# An antibody Fv against Arabidopsis SWAP1

The starting design is an antibody Fv that sits on a mostly helical surface of SWAP1 (SUPPRESSOR-OF-WHITE-APRICOT/SURP RNA-binding domain containing protein 1) from Arabidopsis thaliana. All structures and effects here are predicted, and no binding has been measured.

Target sequence: LPADVAMELNGVLGNLNGTKESIKSAKIWFMQRSPFAPALAEALRDRVFAMDDSDRQMHIVYLANDILFDSLQRRTNLHEFDNEALAFRPILGSMLGRIYHFPQNKEENQSRLEKILQFWASKEVFDQDTISSLEKEMKSGP

Starting design: VH: QVQLQESGPGLVKPSQTLSLTCTVSGYSFTDYYIHWVRQAPGQGLEWMGSINPSGGSTSYNQKFKDRLTISKDTSKNQVVLTMTNMDPVDTATYYCARDLYFGEYYFDYWGHGTLVTVSS VL: DIVMTQTPLSLPVTPGEPASISCRASQSVSSYLAWYQQKPGQAPRLLIYDASNRATGIPPRFSGSGYGTDFTLTINNIESEDAAYYFCQQYDNYPYTFGEGTKVEIK

In silico complex, binder last:
């Protein structure tokens, strides 16, 4: 990941504050750097692991959600994952798992993450086998 | 059952402060943003602002930013709209509405609305 | 602000026939557009989200289409209970904005 893109990402994530405005702005920035999507997705997962505030962790999940819906609307073949879906698939299980087992707001966040997975299934962001894998990875403890 | 209910005064004098309360039930309060939307008689709908149920962050239509405050009381499942310096042009039905904290950007449930008349 | 222009503002309809309402945005809103129905003395009811998806419990005679700036709500096989105001709303950018509404009435 180029150093200038990494610095821009830090600024973008520093501006996330839980408003839909801030999440949409971050999503627009991310989509403009689509060639870096795999490295950026890993950086988002790493940021969630470094955070000690589950509200801030959830903001990154909502950003990932917004990115996945934007990319889904651009998908040319519903049977194939688009670029951003492919970039997020390998890191989502561990990202969600970190929050699922985080002690702050645990019960509420577990419910939210389960709803998000079902939401992704209902919108066909990922196929059902992928959703089942993500759910299993999320719930399996350390 | 999901319910949103607006309450507050039906009549406010010019220059006074309006306070309206949206009480919600039938779902987890922190899962949905609460928005305020108003509708002047014979006019269309106007989005005023919203509050994030987790952490309390707010967004305001710039038209109202100097006199509108949206706040929450999680223990009562309530969101409060406060608007200062009311004017007769602010006469409208005020609705609260929810959108999902993630993934949904539209209003799936609305309150029944409360009419606020601003006159002397 | 993104201006949402609805046409027509008044739409007399005959039961059993189709009706269409147009909504035009002053700039692209992608698919971030919803349609609402509002009957007198009632809150708005969500019909369509993301331009073309029916909300839960909405009959299949309601459909939405469009992308970018031009959107259409279609009501096939109009029923008398469909007499109401209909509004579009964009949620692409703040402030969220609504069309002026279309009054659908049985003629």
């Amino acid at each position: 990941l180029p150093a200038d893109v990494a610095m821009e990402l830090n600024g973008v994530l520093g501006n996330l504050n839980g408003t839909k405005e801030s999440i949409k702005s971050a999503k627009i920035w991310f989509m403009q750097r689509s060639p870096f999507a795999p490295a950026l997705a890993e950086a988002l997962r790493d940021r969630v692991f470094a955070m000690d505030d589950s509200d801030r962790q959830m903001h990154i999940v909502y950003l990932a959600n917004d990115i996945l819906f934007d990319s889904l609307q651009r998908r040319t073949n519903l049977h194939e994952f688009d670029n951003e879906a492919l970039a997020f698939r390998p890191i989502l299980g561990s990202m969600l798992g970190r929050i699922y087992h985080f002690p702050q707001n645990k019960e509420e966040n577990q419910s939210r993450l389960e709803k998000i997975l079902q939401f992704w299934a209902s919108k066909e962001v990922f196929d059902q086998d992928t959703i089942s894998s993500l759910e299993k990875e999320m719930k399996s403890g350390p | 059952q999901v319910q949103l209910q607006e309450s507050g005064p039906g009549l406010v004098k010019p220059s006074q402060t309006l306070s309206l309360t949206c009480t919600v039930s039938g779902y987890s309060f922190t899962d949905y943003y609460i928005h305020w939307v108003r509708q002047a008689p014979g006019q269309g709908l106007e989005w005023m602002g919203s509050i994030n149920p987790s952490g309390g962050s707010t967004s305001y239509n710039q038209k109202f930013k100097d006199r509108l405050t949206i706040s929450k009381d999680t223990s009562k499942n309530q969101v409060v709209l406060t608007m200062t310096n009311m004017d007769p042009v602010d006469t409208a039905t005020y609705y609260c509405a929810r959108d999902l904290y993630f993934g949904e950007y539209y209003f799936d449930y609305w309150g029944h609305g409360t009419l606020v008349t601003v006159s002397s | 602000d993104i201006v949402m222009t609805q046409t027509p503002l008044s739409l007399p309809v005959t039961p059993g026939e189709p009706a269409s309402i147009s909504c035009r945005a002053s700039q692209s809103v992608s698919s971030y557009l919803a349609w609402y129905q509002q009957k007198p003395g009632q809150a708005p009811r969500l019909l369509i989200y993301d331009a073309s998806n029916r909300a839960t419990g909405i009959p299949p005679r309601f459909s939405g289409s469009g992308y970018g700036t031009d959107f259409t709500l279609t009501i096939n096989n109009i029923e008398s209970e469909d007499a109401a105001y209909y509004f579009c709303q964009q949620y692409d950018n703040y402030p969220y904005t609504f069309g002026e509404g279309t009054k659908v009435e049985i003629k």

Numbering is sequential along each chain, and antibody residues are marked heavy or light.

Heavy CDR3 surrounds target Lys20: heavy Asp99 forms a salt bridge, the backbones of heavy Leu100 and Glu104 accept hydrogen bonds, and heavy Tyr105 lies alongside. Heavy Phe102 rests among target Tyr62, Lys115, Ile116 and Phe119. Heavy Asp31 pairs with target Arg112 and Lys115, heavy CDR2 meets the target loop from Asn17 to Thr19, and light CDR3 covers target Glu21 and Lys24.

Each design is made from and compared with the reference, the best design so far.

## Design 1

Heavy Ser57 to Tyr with light Tyr94 to Trp is predicted to leave binding about the same, so the start remains the reference. Heavy Tyr57 gives up the serine's hydrogen bond to the target Asn17 backbone and spreads over target Asn17, Gly18, Thr19 and His59. Light Trp94 keeps the contact with target Glu21, hydrogen bonds to it and also reaches target Lys20. The broader contact brings no evident benefit.

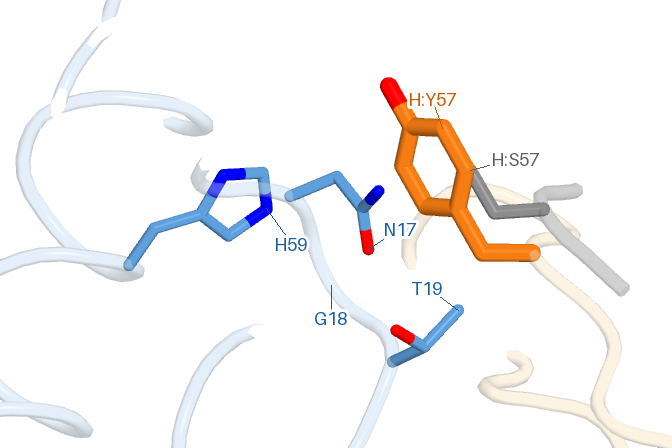
Heavy Ser57 to Tyr, with the old side chain gray, the new one orange, and target Asn17, Gly18, Thr19 and His59 blue. The close-ups each come from a single predicted structure, whose polar contacts are dashed; the text follows the consensus of the predictions, so the two can differ.

## Design 2

Heavy Glu104 to Pro with light Tyr94 to Trp is predicted to strengthen binding slightly, and both carry forward. Heavy Pro104 preserves the backbone bond to target Lys20 and the contact with target Phe119, so neither needs an acidic side chain. Light Trp94 spans target Lys20, Glu21 and Lys24, where tyrosine lay only against Glu21. Its larger ring may suit the aliphatic stems of these residues, though either replacement could contribute.

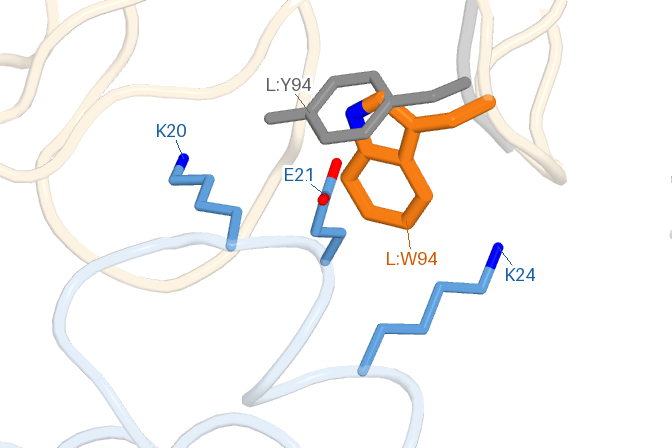
Light Tyr94 to Trp beside target Lys20, Glu21 and Lys24.

## Design 3

With heavy Ser57 to Tyr and heavy Pro104 to Gln, predicted binding hardly changes, and neither is kept. Heavy Ser57 only grazes the target loop in this reference, whereas tyrosine covers target Asn17, Gly18 and His59. Heavy Gln104 retains the backbone bond to target Lys20 but loses target Phe119. The gain and loss may cancel, or both may be small.

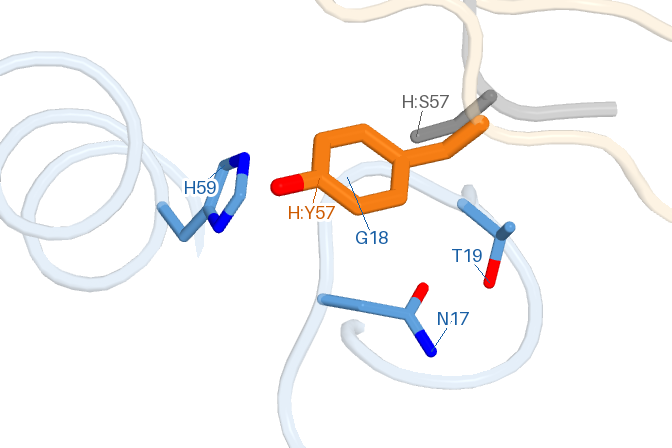
Heavy Ser57 to Tyr near target Asn17, Gly18, Thr19 and His59.

## Design 4

Together, heavy Phe102 to Trp and heavy Pro104 to Glu are predicted to strengthen binding slightly, giving a new reference. Heavy Trp102 keeps the phenylalanine's contacts and extends to target Asn65. The restored heavy Glu104 makes the same contacts as proline, and light Trp94 gains a hydrogen bond to target Glu21. The larger ring may help, but its effect is not isolated.

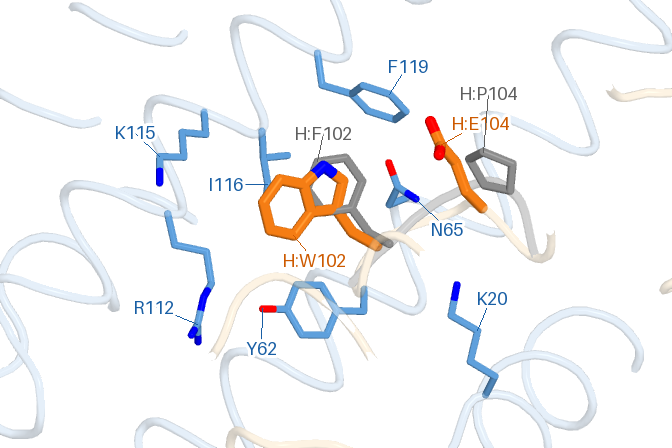
Heavy Phe102 to Trp and Pro104 to Glu, with target Lys20, Tyr62, Asn65 and Phe119.

## Design 5

Heavy Asp99 to Glu plus heavy Trp102 to Phe is predicted to weaken binding, and the reference stands. Heavy Glu99 keeps the salt bridge to target Lys20 and adds close contact with it. Heavy Phe102 falls short of target Asn65, and light Trp94 loses its bond to target Glu21. The longer acid may fit less comfortably around the enclosed lysine, although the smaller ring could also matter.

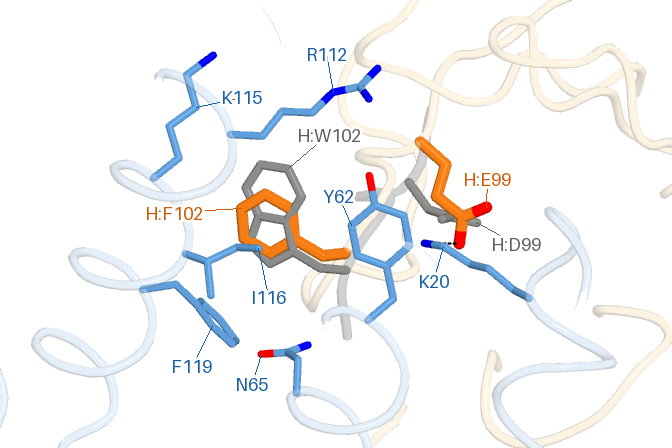
Heavy Trp102 to Phe and Asp99 to Glu, with target Lys20, Tyr62, Asn65 and Phe119.

## Design 6

Combining heavy Tyr33 to Trp with heavy Trp102 to Phe is predicted to weaken binding, so both are dropped. Heavy Trp33 lies against target Thr19 and Lys20 but lacks the tyrosine's hydrogen bond to the target Gly18 backbone. Also lost are the target Asn65 contact, the heavy Asp31 salt bridge to target Arg112 and the light Trp94 bond to target Glu21. A new salt bridge between heavy Glu104 and target Lys123 apparently does not compensate.

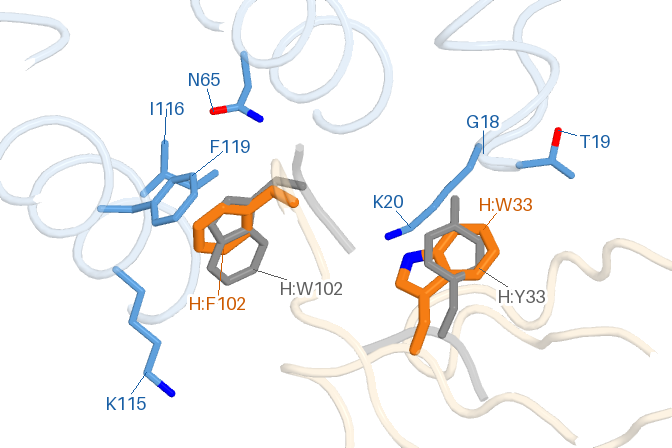
Heavy Trp102 to Phe and Tyr33 to Trp, with target Gly18, Thr19, Lys20 and Asn65.

## Design 7

Heavy Trp102 to Phe with light Trp94 to Leu is predicted to weaken binding slightly, leaving the reference in place. Light Leu94 still touches target Glu21, but its side chain cannot hydrogen bond. Heavy Phe102 loses target Asn65 and Lys115, and heavy Thr30 loses bonds to target Glu108 and Arg112. These small losses may add up.

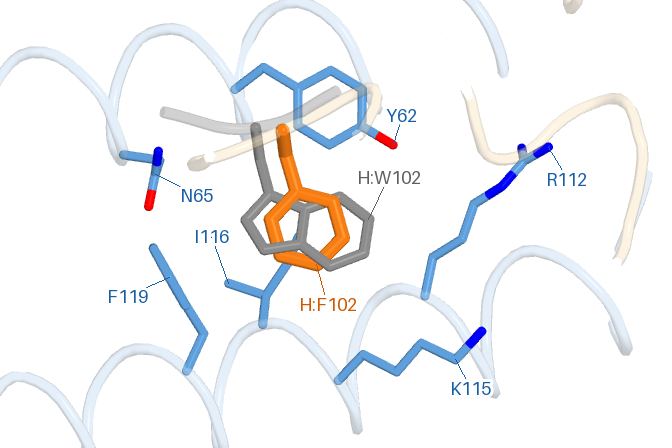
Heavy Trp102 to Phe among target Tyr62, Asn65, Lys115, Ile116 and Phe119.

## Design 8

Heavy Leu100 to Arg and heavy Trp102 to Phe leave predicted binding essentially level, and neither is adopted. Heavy Arg100 holds the backbone bond to target Lys20 but gives up the leucine's contact with target Phe119. The target Asn65 contact also goes, as do outlying hydrogen bonds to target Glu108 and Lys123, which suggests that none of these is essential.

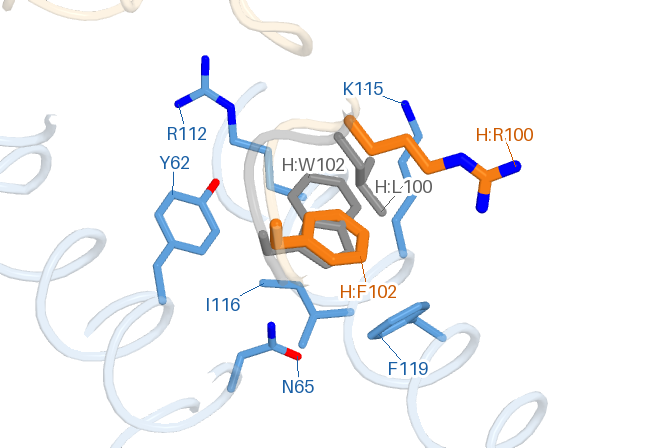
Heavy Trp102 to Phe and Leu100 to Arg, with target Tyr62, Asn65 and Phe119.

## Design 9

Heavy Ser57 to Asp with heavy Trp102 to Phe is predicted to strengthen binding, and this becomes the reference. Where serine bonded to the target Asn17 backbone, heavy Asp57 nestles against target Asn17 and Gly18 and bonds to the latter's backbone. A short carboxylate is well suited to an exposed backbone amide. Heavy Phe102 retains target Tyr62, Ile116 and Phe119 while losing Asn65 and Lys115. Since that replacement accompanies no gain in designs 5 to 8, the aspartate is the likelier cause.

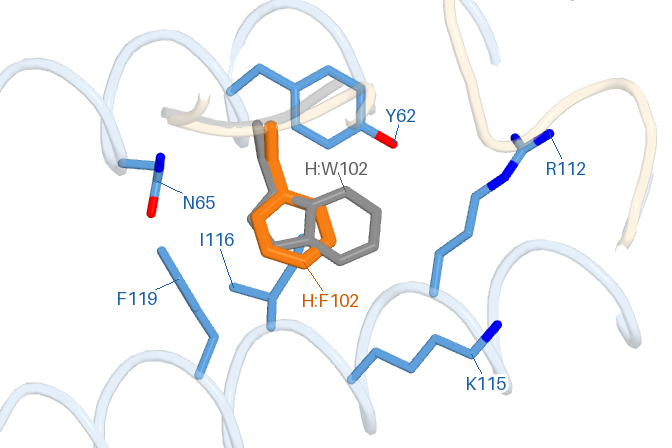
Heavy Trp102 to Phe beside target Tyr62, Asn65, Lys115, Ile116 and Phe119.

## Design 10

Heavy Asp57 to Ser with heavy Tyr106 to Pro is predicted to weaken binding greatly, and the reference holds. Heavy Ser57 trades the target Gly18 backbone bond for one to Asn17. Heavy position 106 has no stable target contact before or after, yet heavy Glu104 loses target Lys20 and Phe119, and heavy Tyr105 slips off that lysine, which now bonds to the heavy Gly103 backbone. Proline probably distorts heavy CDR3.

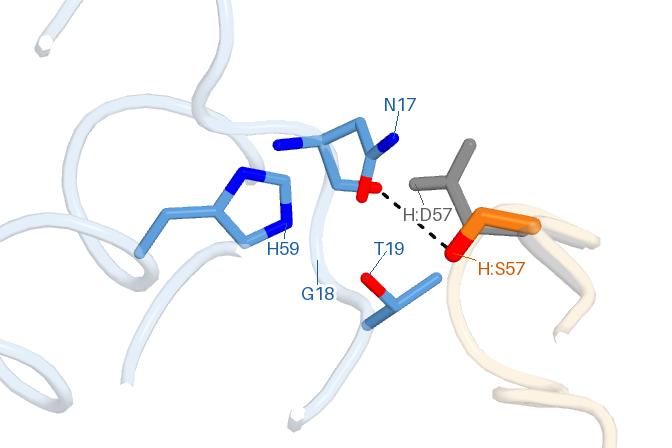
Heavy Asp57 to Ser beside target Asn17, Gly18, Thr19 and His59.

## Design 11

Pairing heavy Asp57 to Ser with heavy Leu100 to Tyr is predicted to weaken binding, so neither stays. Heavy Tyr100 keeps the backbone bond to target Lys20 and adds contact with target Phe119. However, heavy position 57 loses its bond to target Gly18, heavy Asp31 its bridge to target Arg112, and light Tyr49 its bond to target Lys123. The polar losses may outweigh the aromatic gain.

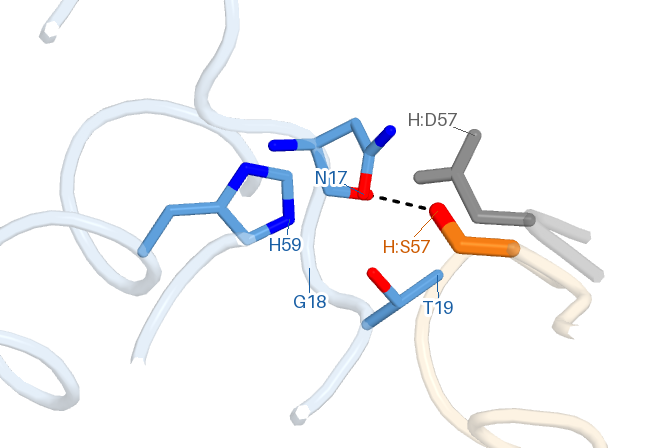
Heavy Asp57 to Ser near target Asn17, Gly18, Thr19 and His59.

## Design 12

Heavy Asp57 to Ser and light Asp92 to Glu are together predicted to weaken binding and are set aside. Light Glu92 reproduces the aspartate's backbone bond and salt bridge to target Lys24. Heavy Ser57 again bonds to target Asn17 instead of Gly18, making it the more plausible cause.

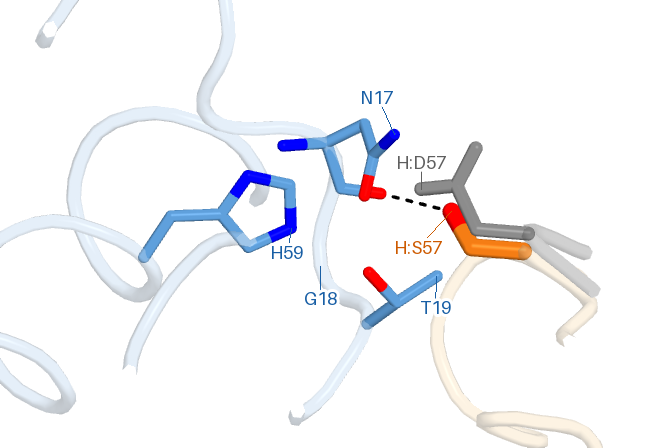
Heavy Asp57 to Ser, with target Asn17, Gly18, Thr19 and His59.

## Design 13

Heavy Asp57 to Ser, this time with light Asn53 to Asp, is predicted to weaken binding, and the reference is unchanged. Neither residue at light position 53 engages the target consistently. The visible difference is the serine's loss of the target Gly18 bond and of close contact with that loop, which again suggests a preference for aspartate.

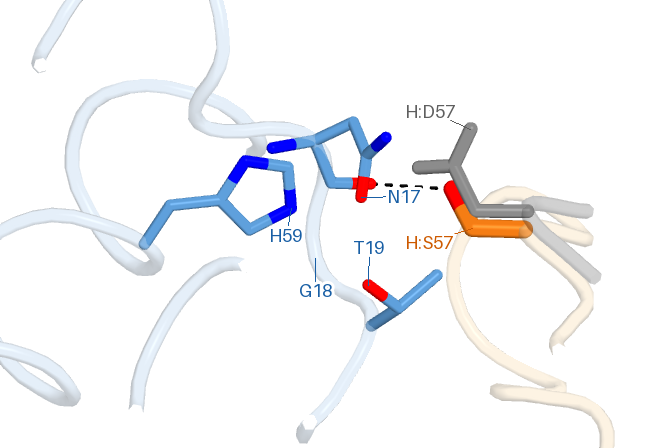
Heavy Asp57 to Ser alongside target Asn17, Gly18, Thr19 and His59.

## Design 14

Heavy Asp57 to Ser with light Tyr91 to Arg is predicted to weaken binding sharply, and both are discarded. Heavy Ser57 returns to the target Asn17 backbone. Light position 91 makes no lasting target contact in either form, but heavy Glu104 loses its backbone bond to target Lys20 while pairing with target Lys123, and light Trp94 leaves target Lys24. Arginine may unsettle the packing that supports both CDR3 loops.

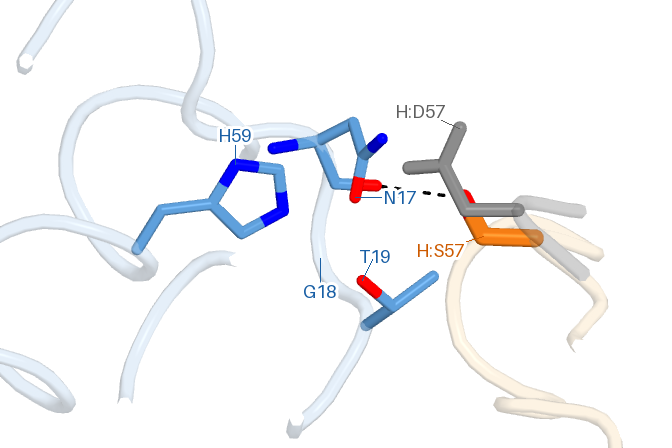
Heavy Asp57 to Ser next to target Asn17, Gly18, Thr19 and His59.

## The resulting design

Design 9 is the best overall. It differs from the start only by heavy Ser57 to Asp and light Tyr94 to Trp, a pair predicted to strengthen binding greatly, though confidence in the modelled interface is moderate.

Final design: VH: QVQLQESGPGLVKPSQTLSLTCTVSGYSFTDYYIHWVRQAPGQGLEWMGSINPSGGDTSYNQKFKDRLTISKDTSKNQVVLTMTNMDPVDTATYYCARDLYFGEYYFDYWGHGTLVTVSS VL: DIVMTQTPLSLPVTPGEPASISCRASQSVSSYLAWYQQKPGQAPRLLIYDASNRATGIPPRFSGSGYGTDFTLTINNIESEDAAYYFCQQYDNWPYTFGEGTKVEIK

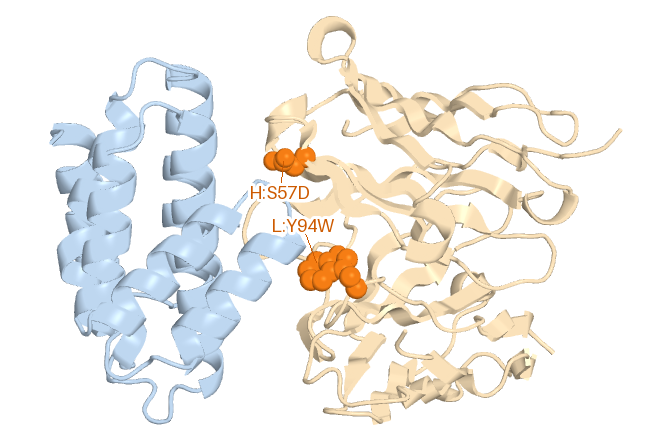
The whole final complex, with the target pale blue, the binder pale orange and side chains that differ from the start as orange spheres.

## What SWAP1 wants from a binder

The predictions favor enclosing target Lys20 with a short acid at heavy 99, tyrosines at heavy 33 and 105, and the backbones of heavy 100 and 104, whose side chains have some freedom. Heavy 102 suits an aromatic ring, Phe or Trp, against target Tyr62, Ile116 and Phe119.

Around this core, they favor Asp over Ser or Tyr at heavy 57 for the target Gly18 backbone, probably Trp at light 94 across target Lys20, Glu21 and Lys24, and acids at heavy 31 and light 92 facing the target's basic residues.

Heavy Glu99 and Trp33 appear only in designs with weaker predicted binding, though neither is tested alone. Above all, the predictions argue against proline at heavy 106 and arginine at light 91, where the original tyrosines seem to hold the binding loops in shape.